# Designing an antibody against a Citrobacter tail fiber assembly protein

The target, a Citrobacter tail fiber assembly protein (possibly one domain of it): DSTSAPADVVSVEKSVFEEFCVTPLDGKRRVAGDDGLPSWEEIPPPTAEEIKASAIAAAEQQKSQFLAEASEVTKGWQIDLLLGTISDEDKAKLIEWRTYIKELEGVDTSSAPKINWSEKPAV

The starting antibody Fv, with heavy (H:) and light (L:) chains each numbered sequentially: VH: EVKLLESGGGLVQPGGSQKLSCAASGFTFSDYWMSWVRQAPGKGLEWIGEILTDGKTTNYTPSLKDKFIISRDNAKNTLYLQMSKVRSEDTALYYCARDDPNWPAYWGQGTTLTVSS VL: DIVMTQAAFSNPVTLGTSASISCRSSKSVPEGKYGYLFYWYLQKPGQSPQLLIYQGSYRFSGVPDRFSSSGSGTDFTLRISRVEAEDVGVYYCAQLDGTIFTFGGGTKLEIK

The two are predicted to dock like this:
């Protein structure tokens, strides 16, 4: 029973199985051999659907990171605006960053990896 | 079986315009991004650009983007390449390709455009 | 602008021996989850190009296992073991960076 027979190897094999979908470093994965002992085999190539999904996921992560950065950069200026203490210079920067945020929010990640990210304004 | 058949090449005078077509069959055309690639005589491959499945989003090699317009008609399973103000250096074999998922994977046989004065 | 540099001709090889074709990118090739966004194509005489290798190292459907690709960063190599007469043609590297797909200049494989 290959599912029960490699119990002493199971901690390594369970780690590999528990991290299902993790790309191995050398393009191979550990499997049970024909005799019940560990062996190596070539990893199947990813499907077109998997490649597309991973590109979309990466783009969504990048979009989220850019939006989080923009939120942090503008947080103080937004407070100053609400308090009526914002300088003219900072208000101009806030306007520029709000335009950038709107452009980011409009990005369609379904076109990944083919995305033209807007250039980040100066801080 | 993926089949791509380019047409619309031939002889064109400098300064003229031309529209190339690529008829697709053997797959669901509207599900795939499509590319155009050209090859001048004795030269290498040059990616012109692509159009995404929405029929609106296009990407071009930057040096070529004002010369070419890529369009598609998903109802007719046809990809198009419109070119304007052609010059002798536009003489080339023009290939249509299906991206799978986002690089040229299946290619037609090409159609030749010859620009001569 | 990205430039992909290949020698115009390979070192001539004897049938049945190995060949290597090099490609150098002017900037680091992007890496995705499944490998480098790097590709190899073959154009046999009188034929359309055909995809050989995608995502850095995966063989496309129907490509014999004597073709392999390795490399990282800016430098990539296609290796052809046991070169056959049908391997004659021009080999193009390519990469995807952002929205732009870029071909190398091509390397013609020569048989002694």
């Amino acid at each position: 029973d290959s599912t029960s027979a490699p119990a002493d190897v199971v901690s390594v094999e369970k780690s590999v199985f528990e991290e299902f979908c993790v790309t191995p470093l050398d393009g191979k994965r550990r499997v049970a051999g024909d005799d019940g002992l560990p062996s190596w085999e070539e990893i199947p190539p990813p499907t077109a659907e998997e490649i597309k999904a991973s590109a979309i996921a990466a783009a969504e992560q990048q979009k989220s990171q850019f939006l989080a950065e923009a939120s942090e950069v503008t947080k103080g200026w937004q407070i100053d605006l609400l308090l009526g203490t914002i300088s003219d210079e900072d208000k101009a920067k806030l306007i520029e960053w709000r335009t950038y945020i709107k452009e980011l929010e409009g990005v369609d990640t379904s076109s990944a990896p083919k995305i033209n990210w807007s250039e980040k304004p100066a801080v | 079986e993926v089949k791509l058949l380019e047409s619309g090449g031939g002889l064109v005078q400098p300064g003229g315009s031309q529209k190339l077509s690529c008829a697709a069959s053997g797959f669901t055309f509207s599900d795939y991004w499509m590319s155009w690639v050209r090859q001048a005589p004795g030269k290498g491959l040059e990616w012109i650009g692509e159009i995404l499945t929405d029929g609106k989003t296009t990407n071009y090699t930057p040096s070529l983007k004002d010369k070419f317009i890529i369009s598609r008609d998903n109802a007719k399973n046809t990809l198009y390449l419109q070119m304007s103000k052609v010059r002798s250096e536009d003489t080339a074999l023009y290939y249509c390709a299906r991206d799978d998922p986002n690089w040229p994977a299946y290619w037609g046989q090409g159609t030749t455009l010859t620009v001569s004065s | 602008d990205i430039v992909m540099t290949q020698a115009a001709f390979s070192n001539p090889v004897t049938l049945g021996t190995s060949a290597s074709i090099s490609c150098r990118s002017s900037k680091s090739v992007p890496e995705g989850k499944y490998g480098y966004l790097f590709y190899w194509y073959l154009q046999k005489p009188g034929q359309s190009p055909q995809l050989l290798i995608y995502q850095g190292s995966y063989r496309f459907s129907g490509v014999p296992d004597r073709f392999s690709s390795s490399g990282s960063g800016t430098d990539f190599t296609l290796r052809i073991s046991r070169v056959e007469a049908e391997d004659v043609g021009v080999y193009y590297c390519a990469q995807l960076d952002g929205t732009i797909f870029t071909f190398g200049g091509g390397t013609k494989l020569e048989i002694k």

Every structure and binding outcome here is a computer prediction, not a laboratory measurement.

## L:Tyr58 to His, L:Gly98 to Leu

Swapping L:Tyr58 to His and L:Gly98 to Leu is predicted to destabilize the complex. In the starting antibody, L:Tyr58 rests against the target's Pro45 and Pro46, while L:Gly98 grazes its Pro113 and Lys114. The mutant has no reliable pose. Histidine may cover the prolines less well, or leucine may crowd the target. The starting antibody remains the working design.

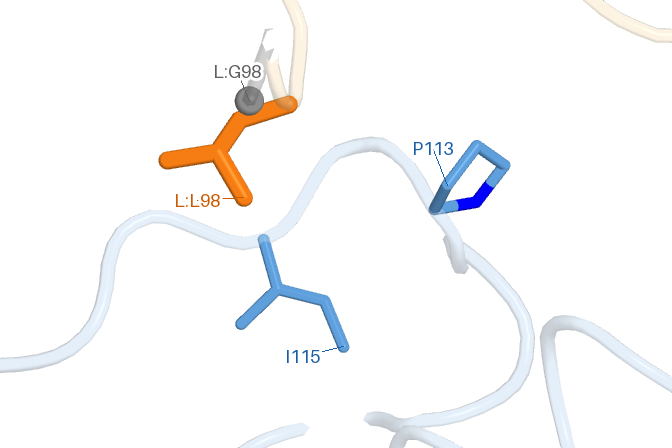
L:Gly98 to Leu, overlaid on the earlier pose near Pro113 and Ile115, with the old side chain gray, the new one orange and target residues blue. In every panel, a dashed line is a polar contact in that particular model; some don't hold up in repeat predictions, and the text doesn't count them.

## H:Trp103 to Tyr, L:Gly98 to Ser

With H:Trp103 to Tyr and L:Gly98 to Ser, predicted affinity rises. The smaller ring at H:103 keeps little of the contact with the target's Ile51, but L:Tyr54 and L:Gln55 now pack there. L:Ser98 hydrogen-bonds to the backbone of target Ile115, and L:Tyr54 to that of Pro46. Either swap could be responsible for the gain, and both enter the working design.

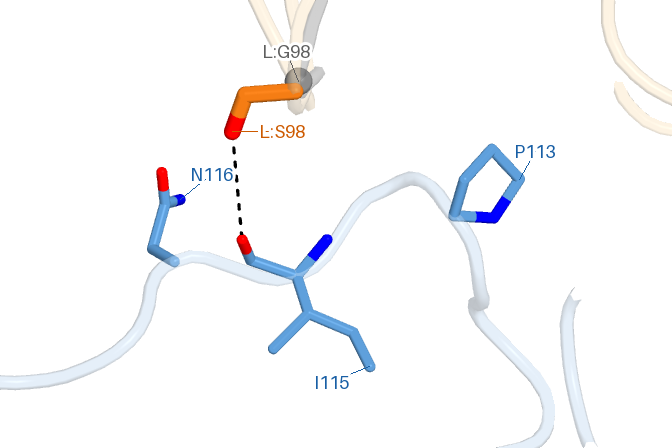
L:Gly98 to Ser, beside target Pro113, Ile115 and Asn116.

## H:Asn59 to Arg, L:Ser98 to Arg

Changing both H:Asn59 and L:Ser98 to Arg is predicted to destabilize the complex greatly. H:Asn59 had brushed the target's Lys114 and Asn116, and L:Ser98 had bonded to its Ile115 backbone. No dependable pose emerges, perhaps because long, positive side chains fit badly near a lysine. Neither swap is kept.

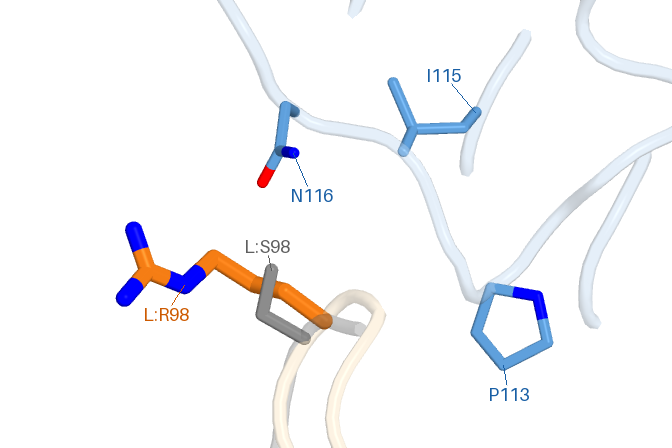
L:Ser98 to Arg, with target Pro113, Ile115 and Asn116.

## H:Glu50 to Ser, L:Tyr34 to Trp

When H:Glu50 goes to Ser and L:Tyr34 to Trp, predicted affinity falls sharply. Serine cannot replace the salt bridge from H:Glu50 to target Lys114. L:Tyr34 fits against the target's Pro46, Glu50, Ile51 and Ser54, where tryptophan may be too bulky. With the mutant's placement uncertain, both explanations remain inferences. The working design stands.

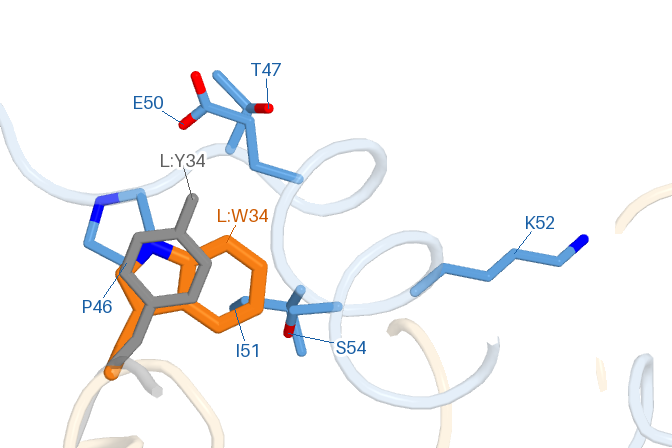
L:Tyr34 to Trp, overlaid on the earlier pose among target Pro46, Glu50, Ile51 and Ser54.

## H:Asp100 to Trp, L:Gly32 to Leu

The pair H:Asp100 to Trp and L:Gly32 to Leu is predicted to stabilize the complex. H:Trp100 packs against target Ala48, which aspartate only skimmed, and L:Leu32 reaches target Ala55, where glycine had no steady contact. Nonpolar side chains plausibly suit these helical alanines.

The pose also shifts. H:Asp99 gains a salt bridge to the target's Lys114, H:Asn102 a backbone hydrogen bond to the same residue, and L:Leu37 a contact with its Pro113. L:Tyr54 loses its hydrogen bond. Both swaps carry forward.

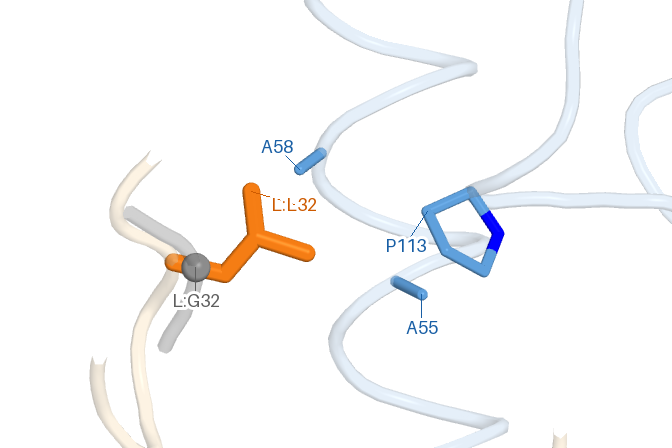
L:Gly32 to Leu near target Ala55, Ala58 and Pro113, with the old binder overlaid on the new pose.

## L:Leu32 to Lys, L:Tyr58 to Glu

Predicted affinity falls steeply with L:Leu32 to Lys and L:Tyr58 to Glu. These positions had covered the target's Ala55 and its Pro45 and Pro46, respectively. The model cannot place the mutant with confidence. Putting charges against nonpolar surfaces is a likely cost, since they give up water without gaining a partner. Both swaps are dropped.

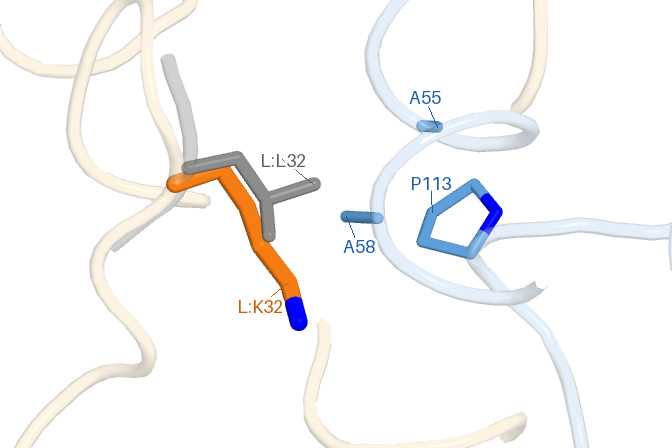
L:Leu32 to Lys, overlaid on the earlier pose near target Ala55, Ala58 and Pro113.

## L:Gln55 to Phe, L:Tyr58 to Ser

Combining L:Gln55 to Phe with L:Tyr58 to Ser is predicted to destabilize the complex severely, leaving no trustworthy pose. L:Gln55 had lain against target Ile51. Phenylalanine suits isoleucine chemically but may not fit, and serine probably leaves the target's Pro45 and Pro46 uncovered. The working design is unchanged.

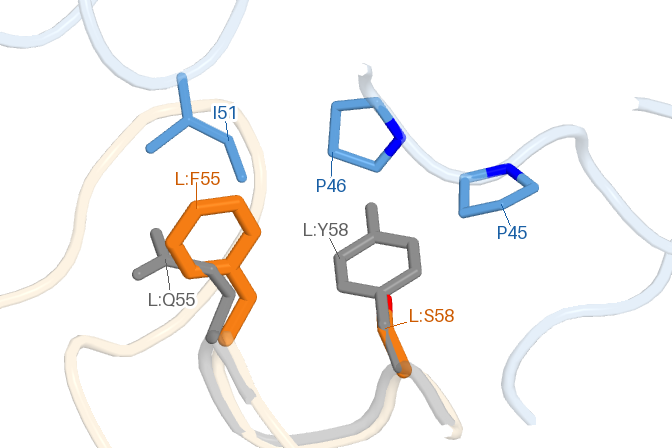
L:Gln55 to Phe and L:Tyr58 to Ser, overlaid on the earlier pose by target Pro45, Pro46 and Ile51.

## L:Leu37 to Phe, L:Thr99 to Asp

After L:Leu37 to Phe and L:Thr99 to Asp, predicted affinity falls a long way. L:Leu37 had touched target Pro113, and L:Thr99 target Lys114 and Ile115. An acid near lysine looks attractive, but it would also neighbor a nonpolar isoleucine, and phenylalanine may crowd the proline. No reliable pose is available to test these ideas, and the mutant is set aside.

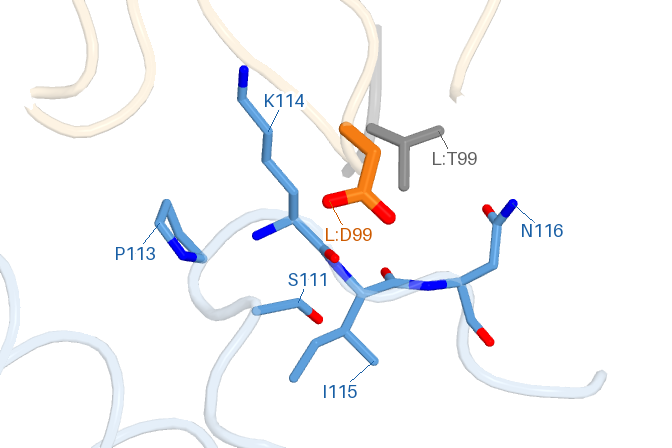
L:Thr99 to Asp, overlaid on the earlier pose near target Lys114, Ile115 and Asn116.

## H:Asp99 to Glu, H:Asn102 to Tyr

Swapping H:Asp99 to Glu and H:Asn102 to Tyr is predicted to stabilize the complex greatly. The longer acid preserves the salt bridge to target Lys114. H:Tyr102 retains asparagine's contact with target Pro113 and backbone hydrogen bond to Lys114, while also reaching the target's Ile51 and Lys52. H:Trp33 now meets that Lys52 too.

A ring spanning the target's helix and loop is a plausible source of the gain, though the glutamate may contribute. Both join the working design.

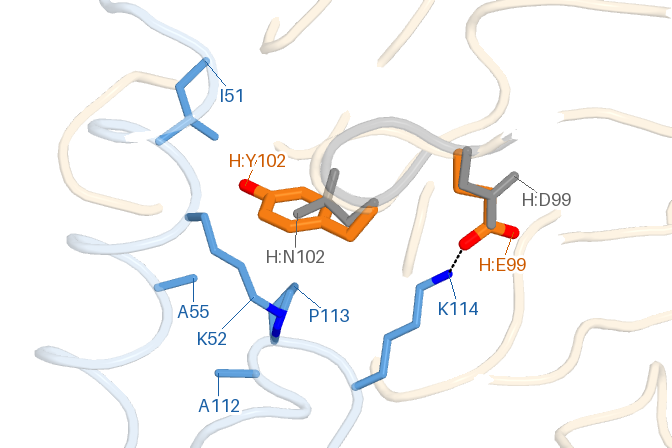
H:Asn102 to Tyr and H:Asp99 to Glu, with target Ile51, Lys52, Pro113 and Lys114.

## H:Trp100 to Asp, L:Ser98 to Gly

Reverting H:Trp100 to Asp and L:Ser98 to Gly leaves predicted affinity about the same. Aspartate only skims target Ala48, and glycine gives up serine's hydrogen bonds to the target's Ile115 backbone and Asn116. The lost contacts do not explain this outcome. They may matter little in this background, or the swaps may offset each other. The working design keeps H:Trp100 and L:Ser98.

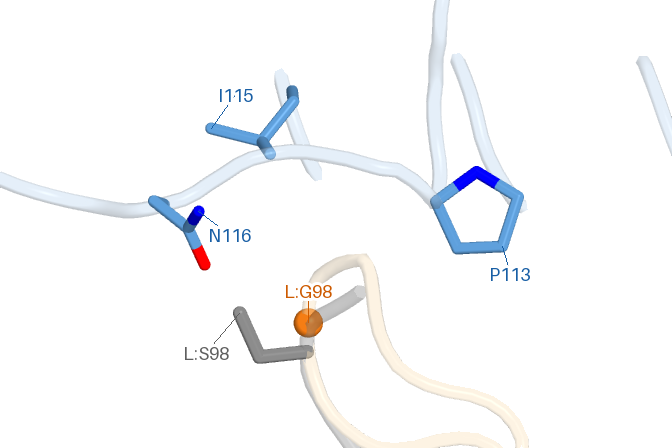
L:Ser98 to Gly, near target Pro113, Ile115 and Asn116.

## L:Tyr58 to Asn, L:Leu96 to Tyr

With L:Tyr58 to Asn and L:Leu96 to Tyr, predicted affinity falls sharply and the pose becomes uncertain. Asparagine offers the target's Pro45 and Pro46 no ring to rest on. L:Leu96 had flanked target Lys114, where tyrosine could disturb the surrounding salt bridges. Neither swap is retained.

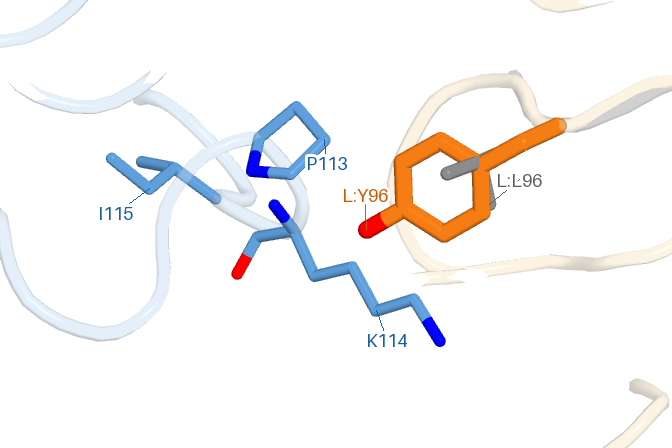
L:Leu96 to Tyr, overlaid on the earlier pose beside target Pro113, Lys114 and Ile115.

## H:Tyr102 to Arg, L:Tyr34 to Leu

The mutant with H:Tyr102 to Arg and L:Tyr34 to Leu is predicted to form a far less stable complex, with no convincing pose. Both swaps remove rings that touch target Ile51. Arginine would bring positive charge near the target's Lys52 and Lys114, while leucine may not span its Pro46, Glu50 and Ser54. Both tyrosines stay.

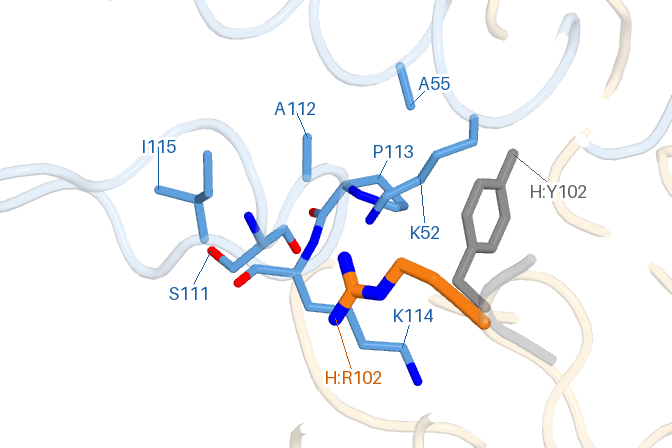
H:Tyr102 to Arg, overlaid on the earlier pose near target Lys52, Pro113 and Lys114.

## H:Pro101 to Thr, L:Tyr54 to Leu

Changing H:Pro101 to Thr and the framework residue L:Tyr54 to Leu is predicted to destabilize the complex heavily. Proline had contacted the target's Ala48, Ile51 and Lys52, whereas threonine keeps only Ala48. Leucine scarcely reaches the Ile51 that L:Tyr54 covered. The pose shifts, and H:Tyr102 loses target Lys52. Thinner packing on the helix, perhaps with a floppier CDR-H3 loop, could explain the fall. The working design stands.

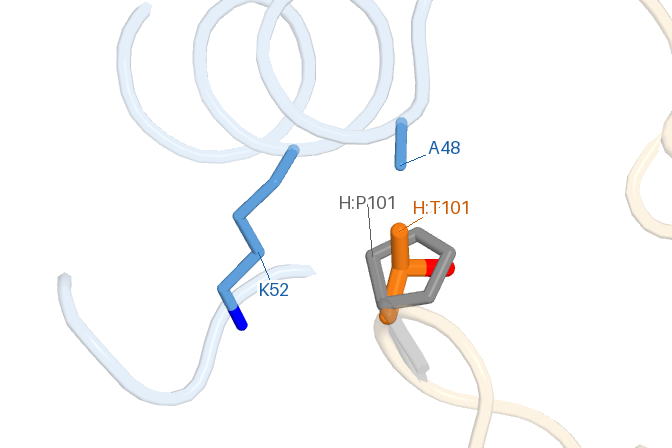
H:Pro101 to Thr near target Ala48 and Lys52, with the old binder overlaid on the new pose.

## H:Asn59 to Leu, L:Tyr58 to Thr

For H:Asn59 to Leu with L:Tyr58 to Thr, predicted affinity falls steeply. H:Leu59 packs against target Lys114, where asparagine had no steady contact. L:Thr58, however, loses target Pro46 and only grazes Pro45. The missing ring is the likelier cause, although the leucine may share the blame. Both swaps are discarded.

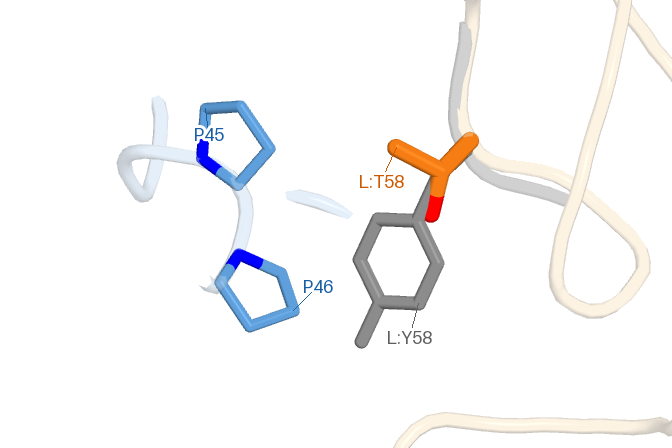
L:Tyr58 to Thr, beside target Pro45 and Pro46.

## The resulting design

The best design carries H:Glu99, H:Trp100, H:Tyr102, H:Tyr103, L:Leu32 and L:Ser98. Its predicted binding is far better than the starting antibody's, and its interface is modelled with moderate confidence.

Its sequence: VH: EVKLLESGGGLVQPGGSQKLSCAASGFTFSDYWMSWVRQAPGKGLEWIGEILTDGKTTNYTPSLKDKFIISRDNAKNTLYLQMSKVRSEDTALYYCAREWPYYPAYWGQGTTLTVSS VL: DIVMTQAAFSNPVTLGTSASISCRSSKSVPELKYGYLFYWYLQKPGQSPQLLIYQGSYRFSGVPDRFSSSGSGTDFTLRISRVEAEDVGVYYCAQLDSTIFTFGGGTKLEIK

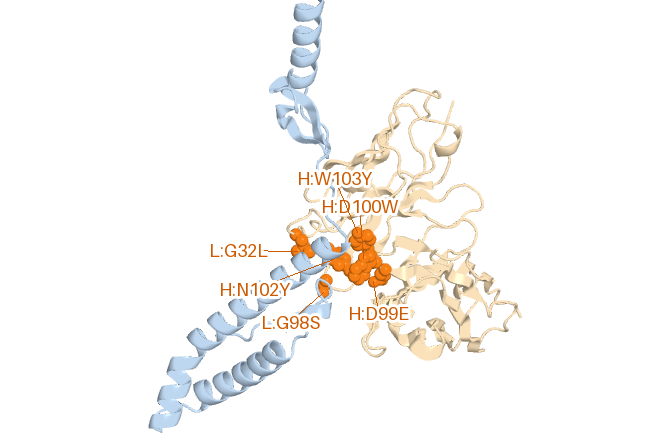
The final complex, with the target pale blue, the binder pale orange and side chains that differ from the start as orange spheres.

## What this target wants from a binder

Because swaps came in pairs, each position's role is inferred. Around the target's Lys114, the predictions favor acids at H:50 and H:99, with H:Trp33, L:Leu96 and L:Thr99 packing alongside and L:Leu37 on neighboring Pro113.

On the target's helix, they favor rings around Ile51, namely H:Pro101, H:Tyr102, L:Tyr34 and L:Tyr54, and a nonpolar L:32 against Ala55. The target's Pro45 and Pro46 appear to want tyrosine at L:58, since every mutant replacing it loses predicted affinity.

H:100 and L:98 seem more forgiving, although at L:98 only the small glycine and serine appear in favored designs. The predictions argue against arginine near the target's Lys114, charges on its nonpolar patches, and extra bulk at L:34, L:37, L:55 or L:96.